Student: The target is a polymerase (nucleotidyl transferase) from Piscirickettsia salmonis, or one domain of it: MIDHGISERSMKSLSKLIKNYPSISQVLLYGSRAKGTYYPHSDIDLCLVGEISFLNLSRIKADFIDSDIPLEVDLCVYSEITNEALKRSIDLDGIQLGTVAKNLDLSRV

The starting nanobody is: DVQLQESGGGLVQAGGSLRLSCAASGSVSSFDSMGWWRQAPGKEREFVARIWNDGFTLLADSVKGRFTISIDSAENTLALQMNRLKPEDTAVYYCFAKDSNSYWGQGTQVTVSS

The two are predicted to dock like this:
């Protein structure tokens, strides 16, 4: 269980915001917060999994800017990553924060 | 002290199937996630599939629709079902587990002949 340091309030705002975009199937946290090496003011680095158009990505970014989340949120789309080092970092260290529009299958718990 | 041991590799004709297994020395449910990576000769190790402790999965685009990742809690194993195998799937397959640390198995060879 990795301590990512994101407040409960920010996690609720993130979850509510992401639920507005059903094409997002999964949200992965990466970067320093996923590795547990963050500072209190570190950015929240999110990788969105799903079919996410450029227009929807722009809307999602604007929604985060307008939200009550006090930290900078950096977004990328998993299927569109061209930076090999970033892709490997997400594949290796990425933490699942949740899924949108799909109930998690709890039968595996 | 975490140990991962792969099995189930071998030689198979294109179009065939293989099932890889990974046994863990500790409970598979104690990890945040487990997965499979692979390395073909002359290439970097690449991501294949990952499963989190809540049951959600992620697969590489190159294997979607053909590979399935699962955990068998009763047998305490991670599995990779590989169907419709292609020569491009030829590689050493490594079991991977993650908590605050990363753990790797020694690998099992999969060879797909045309």
């Amino acid at each position: 269980m990795i301590d990512h340091g994101i407040s409960e309030r920010s996690m609720k705002s993130l979850s509510k915001l992401i639920k507005n975009y059903p094409s997002i199937s999964q949200v992965l946290l990466y970067g320093s917060r996923a590795k547990g090496t963050y500072y209190p003011h570190s950015d929240i680095d999110l990788c969105l999994v799903g079919e996410i158009s450029f227009l929807n990505l722009s809307r999602i970014k604007a929604d985060f800017i307008d939200s009550d989340i006090p930290l900078e949120v950096d977004l990328c789309v998993y299927s569109e990553i061209t930076n090999e080092a970033l892709k490997r970092s997400i594949d290796l260290d990425g933490i699942q924060l949740g899924t949108v529009a799909k109930n998690l299958d709890l039968s595996r718990v | 002290d975490v140990q991962l041991q792969e099995s189930g590799g071998g030689l198979v004709q294109a179009g065939g199937s293989l099932r890889l297994s990974c046994a863990a020395s500790g409970s598979v449910s104690s990890f945040d996630s487990m997965g499979w990576w692979r390395q073909a000769p002359g290439k970097e190790r690449e991501f294949v599939a990952r499963i989190w402790n809540d049951g959600f999965t992620l697969l590489a685009d190159s294997v979607k629709g053909r590979f399935t990742i699962s955990i068998d809690s009763a047998e305490n194993t991670l599995a990779l079902q590989m169907n419709r195998l292609k020569p491009e799937d030829t590689a050493v397959y490594y079991c991977f587990a993650k908590d605050s640390n990363s753990y790797w198995g020694q690998g099992t060879q999969v060879t797909v002949s045309s």

Where do they meet?

Tutor: Each effect is judged from a predicted interface, so structures and outcomes alike are computed, not measured. Numbering is sequential, following no antibody scheme.

The binder's framework residues Trp37, Phe47 and Trp104, with CDR3 Phe96, cover Asp91 and Leu92 on a target helix. Binder Glu44 and Lys98 form salt bridges with target Arg88 and Asp93, respectively. In CDR2, Arg50 hydrogen-bonds to the target backbone, while Trp52, Asp54, Phe56 and Leu58 meet a surface including target Gln26, Leu28, Tyr78 and Gln96.

Student: The first round is p.Asp32Ile+p.Phe96Glu. CDR1 Asp32 grazes target Met1 and Ile2, and Phe96 rests on target Leu92. What happens to binding?

Tutor: Predicted binding decreases sharply, and no reliable pose emerges. A carboxylate against leucine is plausibly costly, though either replacement could be responsible. The starting design remains the parent, the best so far, on which each round builds.

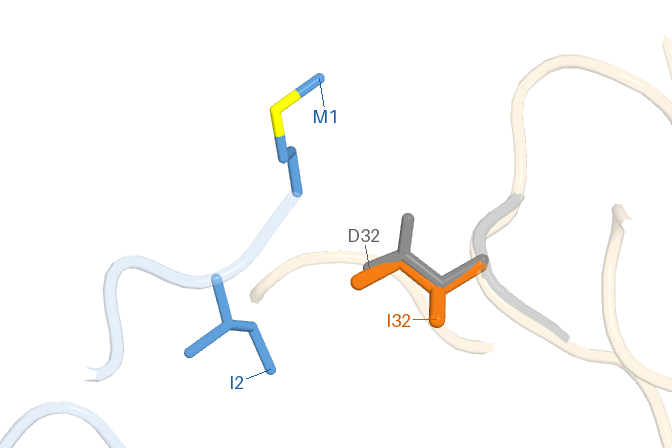
Replacement p.Asp32Ile overlaid on the parent's pose, with the old side chain gray, the new orange, and target Met1 and Ile2 blue. These views use one predicted model apiece and draw its polar contacts as dashes; only those that persist from model to model count as bonds in the text.

Student: Next is p.Asp32Tyr+p.Trp52Phe+p.Ser100Arg. Asp32 skims the target's N-terminus, Trp52 lies against target Leu28 and Gln96, and CDR3 Ser100 has no steady partner. How does the variant rank?

Tutor: Above the parent in predicted binding, so it becomes the new parent. Phe52 keeps both contacts, while Tyr32, Arg100 and Phe56 pack against target Ile2, Met1 and Val49, respectively. Better coverage of the hydrophobic N-terminal residues may help, but no replacement earns sole credit.

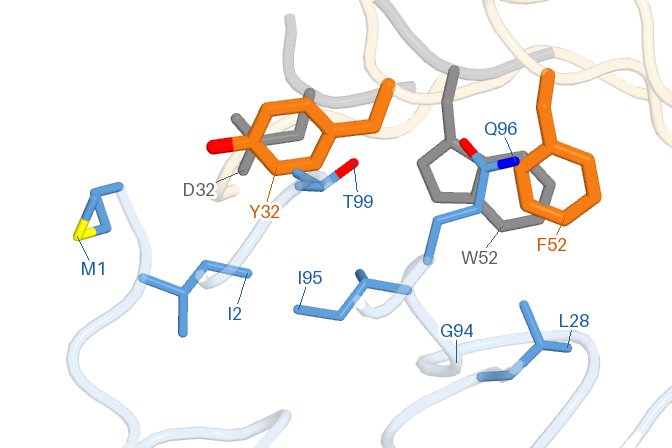
Replacements p.Trp52Phe+p.Asp32Tyr, with target Met1, Ile2, Leu28 and Gln96.

Student: Phe52 now covers target Leu28 and Gln96, and binder Asn53 brushes that glutamine. Does p.Phe52Val+p.Asn53His make the binder stickier?

Tutor: No, it is predicted to be far less sticky, with no dependable pose. Valine may be too short to fill the ring's space, though histidine could also contribute.

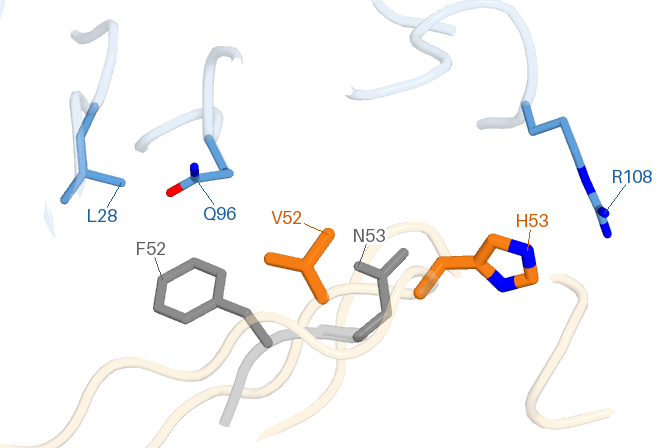
Replacements p.Phe52Val+p.Asn53His, with target Leu28, Gln96 and Arg108.

Student: Rate p.Tyr32Val+p.Asp54Tyr+p.Phe96Thr for affinity. Tyr32 sits against target Ile2, Asp54 hydrogen-bonds to target Gln96, and Phe96 only grazes target Leu92 in this parent.

Tutor: Negative, by prediction. Val32 and Thr96 make no steady contact, and Tyr54 hardly reaches target Gln96, although Lys98 gains packing on target Asp93. Losing both aromatic contacts and the hydrogen bond probably outweighs that gain.

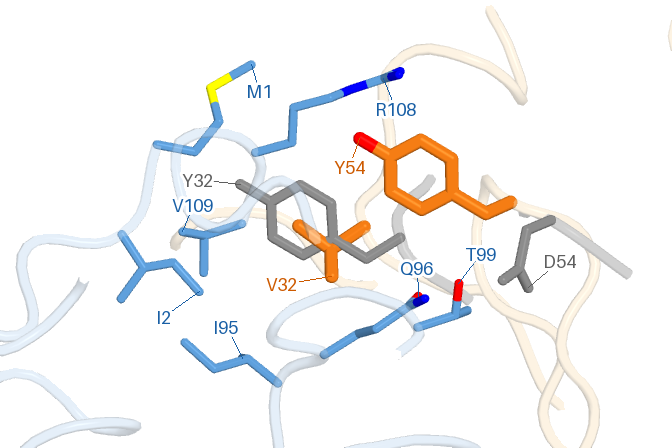
Replacements p.Asp54Tyr+p.Tyr32Val, with target Met1, Ile2 and Gln96.

Student: What does p.Phe52Tyr+p.Asp54Thr+p.Arg100Tyr do to the interaction? Phe52 contacts target Leu28 and Gln96, Asp54 bonds to the latter, and Arg100 leans on target Met1.

Tutor: Nothing notable; the modelled interaction holds, and the parent stays. Tyr52 keeps its partners, adds target Ile95 and hydrogen-bonds to the target's Gly94 backbone. Thr54 bonds to and packs against target Gln96, which Phe56 also reaches, and Tyr100 meets target Ile2. An aromatic ring and a small polar group seem tolerated at 52 and 54, but the extra contacts bring no net gain.

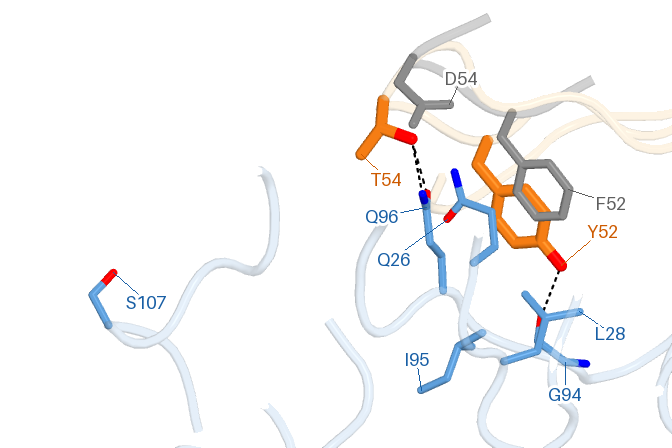
Replacements p.Phe52Tyr+p.Asp54Thr, with target Leu28, Gly94, Ile95 and Gln96.

Student: CDR1 Ser33 has no lasting contact, while Lys98 forms its salt bridge with target Asp93. What happens with p.Ser33Ala+p.Lys98Leu?

Tutor: Computed binding falls steeply, and the binder cannot be placed with confidence. Leucine cannot pair with the target's aspartate, a likely cost, although the alanine's effect is not separated.

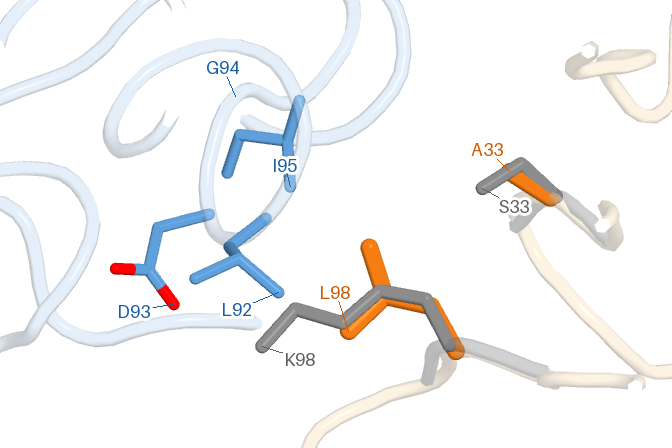
Replacements p.Lys98Leu+p.Ser33Ala overlaid on the parent's pose, with target Leu92, Asp93 and Ile95.

Student: Asn53 lightly touches target Gln96, and Asp54 hydrogen-bonds to it. Where does p.Asn53Gln+p.Asp54Asn rank?

Tutor: Above the parent in modelled binding, and both replacements carry forward into the new parent. Gln53 has no steady contact, and Asn54 keeps the hydrogen bond, so the contacts don't explain the gain. A neutral amide might be cheaper to shield from water than a carboxylate.

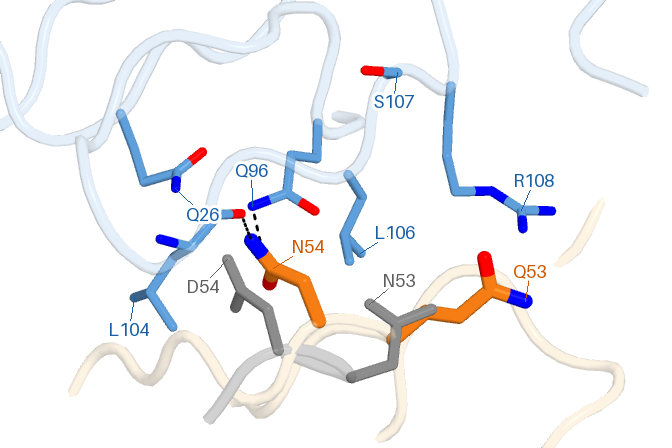
Replacements p.Asp54Asn+p.Asn53Gln, with target Gln26, Gln96 and Leu104.

Student: Is p.Phe52Val+p.Asn54Ser stickier? Phe52 spans target Leu28 and Gln96, and Asn54 bonds to that glutamine.

Tutor: No, much less sticky in the prediction. Val52 retains target Gln96 but loses Leu28. Ser54 hydrogen-bonds to target Gln96, including through backbone, and packs against target Lys102. Since the polar link survives, the missing hydrophobic contact is the likelier cause.

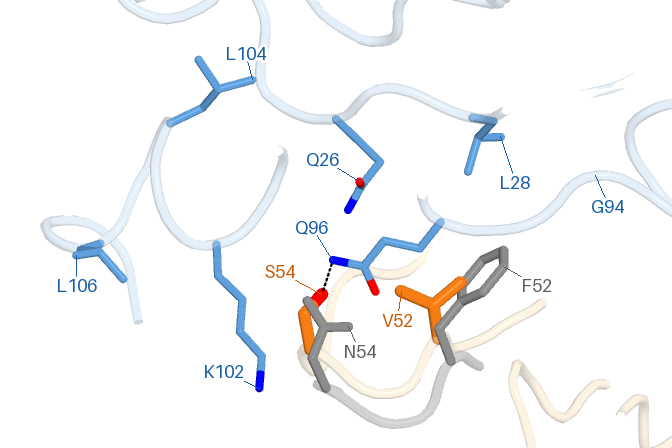
Replacements p.Asn54Ser+p.Phe52Val, with target Leu28, Gln96 and Lys102.

Student: How would you rate p.Phe52Val+p.Leu58Gln+p.Phe96His? Phe52 covers target Leu28 and Gln96, Leu58 meets target Tyr78, and Phe96 rests on target Leu92.

Tutor: Strongly negative for expected affinity, with no trustworthy pose. Three hydrophobic side chains become smaller or more polar together, probably weakening packing across the site.

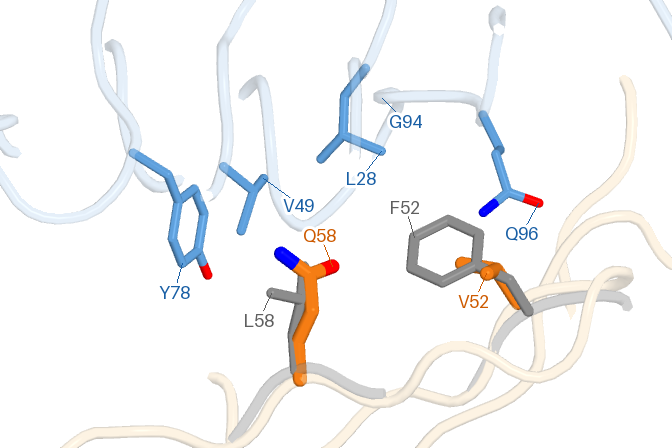
Replacements p.Leu58Gln+p.Phe52Val overlaid on the parent's pose, with target Leu28, Tyr78 and Gln96.

Student: Arg50 hydrogen-bonds to the backbone of target Ile90, Asp91 and Gly94, and Asn54 to target Gln96. Say what p.Arg50Lys+p.Asn54Met does.

Tutor: It greatly loosens the predicted interaction. Lys50 bonds only to the target's Asp91 backbone, and Met54 trades the hydrogen bond for packing on target Gln96 and Thr99. Added packing by Tyr32 on target Met1 and Phe52 on target Ile95 doesn't compensate. Charge alone seems insufficient: arginine's broad guanidinium can reach several carbonyls at once.

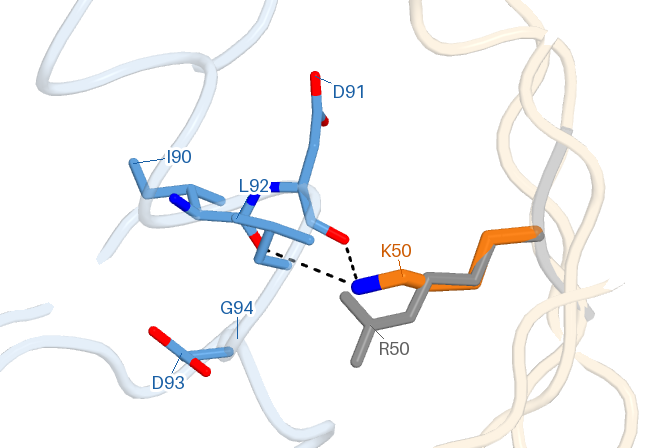
Replacement p.Arg50Lys, with target Ile90, Asp91 and Gly94.

Student: What happens to binding with p.Asn54Asp+p.Asn101Asp? Asn54 bonds to target Gln96, and CDR3 Asn101 has no regular partner.

Tutor: Predicted binding decreases. Asp54 keeps the bond, Asp101 remains unengaged, and Tyr32 gains packing on target Met1, so the contacts offer no explanation. Extra negative charge may be unwelcome at a site containing target Asp91 and Asp93.

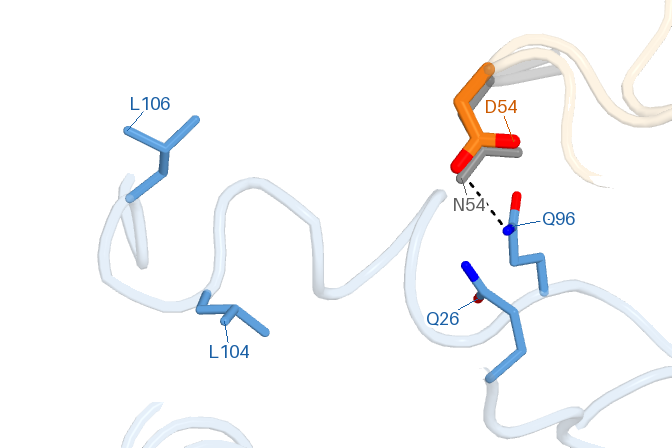
Replacement p.Asn54Asp, with target Gln26, Gln96 and Leu104.

Student: Leu58 lies against target Tyr78, and Lys98 pairs with target Asp93. How should p.Leu58Phe+p.Lys98Trp be ranked?

Tutor: Far below the parent in computed binding, without a credible pose. Tryptophan cannot form the salt bridge, and either larger side chain might crowd the interface.

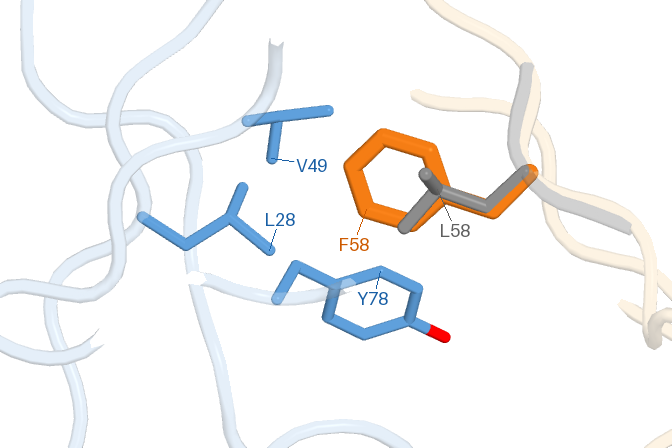
Replacement p.Leu58Phe overlaid on the parent's pose, with target Leu28, Val49 and Tyr78.

Student: Does p.Tyr32Asp+p.Gln53Asn+p.Asp99Ser make it stickier? In this parent Tyr32 just brushes target Met1, Ile2 and Ile95, while binder Gln53 and CDR3 Asp99 lack steady contacts.

Tutor: No, it is expected to be less sticky. Asp32 packs against target Ile95, Asn53 hydrogen-bonds to target Gln96, and Ser99 grazes target Ile2. Placing a charge among hydrophobic residues may cost more than these contacts return.

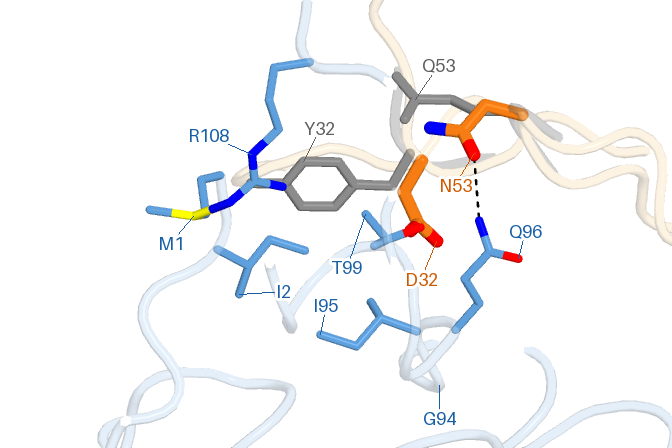
Replacements p.Tyr32Asp+p.Gln53Asn, with target Ile2, Ile95 and Gln96.

Student: Rate p.Arg50Glu+p.Phe52Glu+p.Asn54Gln. Arg50 bonds to the target backbone, Phe52 covers target Leu28 and Gln96, and Asn54 bonds to the latter.

Tutor: Heavily negative for predicted affinity, and the pose is uncertain. Glutamate cannot donate arginine's hydrogen bonds or supply phenylalanine's nonpolar face, so both losses probably matter.

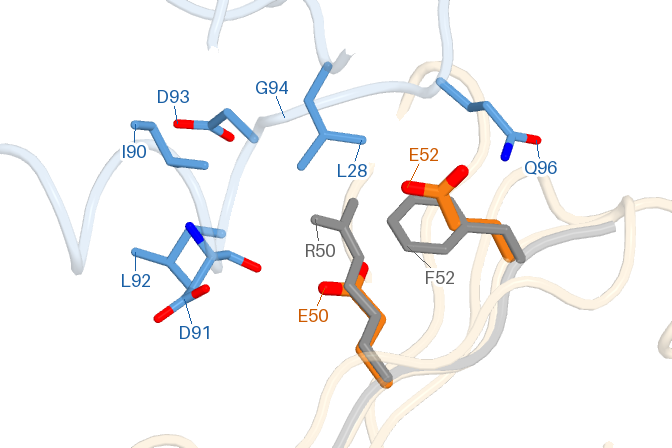
Replacements p.Arg50Glu+p.Phe52Glu overlaid on the parent's pose, with target Leu28, Asp91 and Gly94.

Student: Tyr32 skims target Met1, Ile2 and Ile95, and Phe56 sits on target Gln26 and Val49. What does p.Tyr32Ile+p.Phe56Tyr do?

Tutor: It loosens the modelled interaction. Yet Ile32 packs against target Ile2 and Ile95, and Tyr56 keeps both partners while adding a hydrogen bond to target Ser25. The contacts leave this decline unexplained.

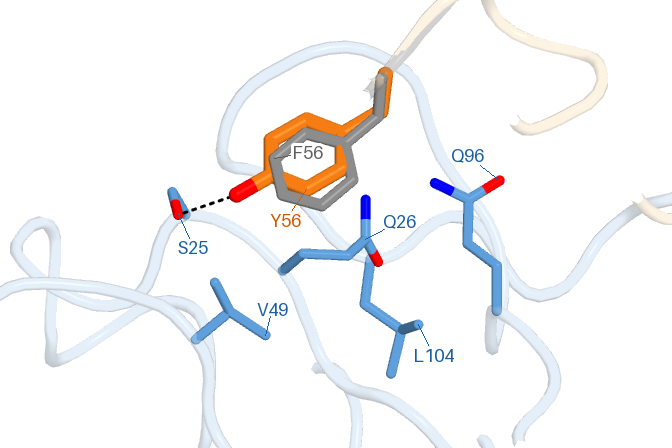
Replacement p.Phe56Tyr, with target Ser25, Gln26 and Val49.

Student: What happens with p.Phe56Leu+p.Leu58Met+p.Ser102Ala? Phe56 meets target Gln26 and Val49, Leu58 meets target Tyr78, and CDR3 Ser102 grazes target Asp93.

Tutor: Binding is predicted to decrease. Leu56 contacts target Gln26, Gln96 and Thr99 but loses Val49, and Ala102 has no steady partner. Met58 adds target Leu28, and binder Thr57 gains a backbone hydrogen bond with target Gln26. Phenylalanine may fit this surface better, though its share is not isolated.

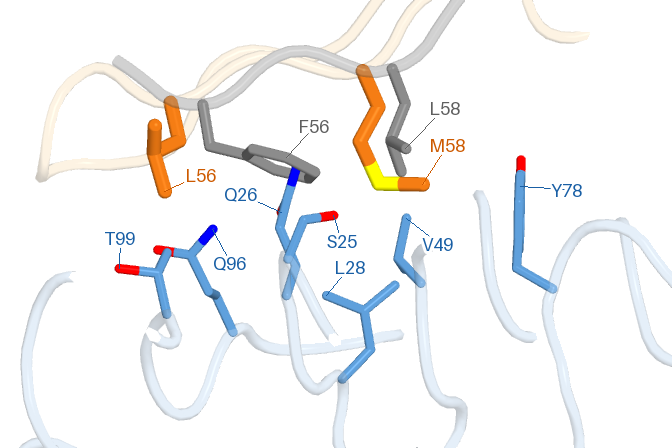
Replacements p.Phe56Leu+p.Leu58Met, with target Gln26, Leu28, Val49 and Tyr78.

Student: Where does p.Arg50Ser+p.Asn54Leu+p.Phe56Tyr rank? Arg50 bonds to the target backbone, Asn54 to target Gln96, and Phe56 covers target Gln26 and Val49.

Tutor: Far below the parent in predicted binding. Ser50 has no steady contact, and the salt bridges to target Arg88 and Asp93 disappear, leaving binder Lys98 merely packed against the aspartate. Leu54 makes packing contact and a backbone hydrogen bond with target Gln96, and Tyr56 keeps the ring's partners. Arg50 may help position the binder for those salt bridges.

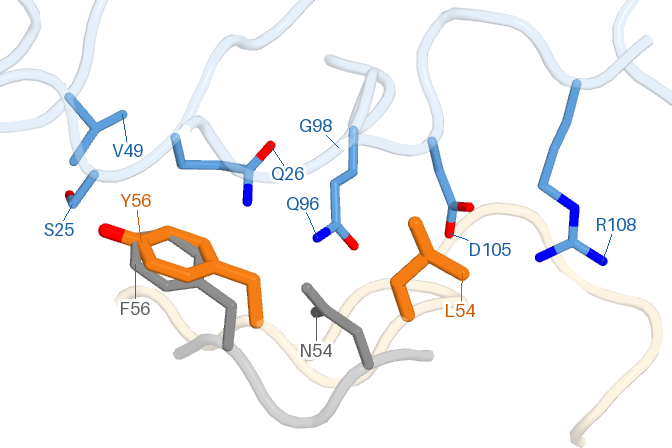
Replacements p.Asn54Leu+p.Phe56Tyr, with target Gln26, Val49 and Gln96.

Student: Which design comes out best overall?

Tutor: The one from round seven, carrying p.Asp32Tyr+p.Trp52Phe+p.Asn53Gln+p.Asp54Asn+p.Ser100Arg. Its interface is confidently modelled, and its predicted binding is far better than the starting design's: DVQLQESGGGLVQAGGSLRLSCAASGSVSSFYSMGWWRQAPGKEREFVARIFQNGFTLLADSVKGRFTISIDSAENTLALQMNRLKPEDTAVYYCFAKDRNSYWGQGTQVTVSS

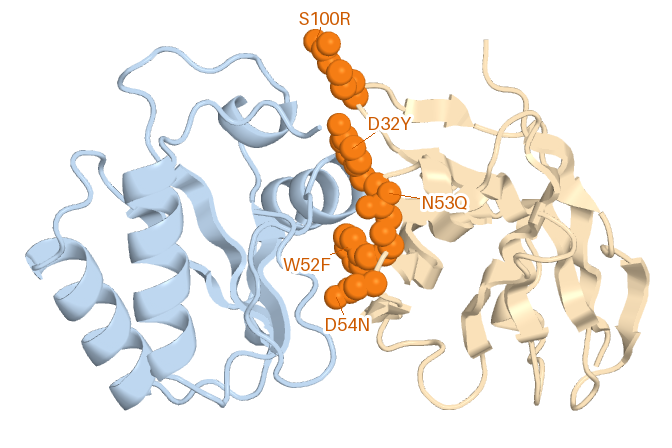
The whole final complex, with the target pale blue, the binder pale orange, and side chains differing from the start as orange spheres.

Student: So what does this target want from a binder?

Tutor: The predictions favor arginine at binder position 50 for the target backbone, an aromatic ring at 52 over target Leu28 and Gln96, and lysine at 98 for target Asp93. They lean toward a small, neutral hydrogen-bonding residue at 54 and tyrosine at 32. They also favor keeping hydrophobic Phe56, Leu58 and Phe96 against target Val49, Tyr78 and Leu92, respectively. Framework Trp37, Glu44, Arg45, Phe47 and Trp104 engage the target helix but are never varied.

Because replacements always come in groups, each preference is an inference. With that caution, the predictions discourage valine at 52, removing Arg50 or Lys98, adding acidic side chains, and assuming that more contacts mean tighter binding.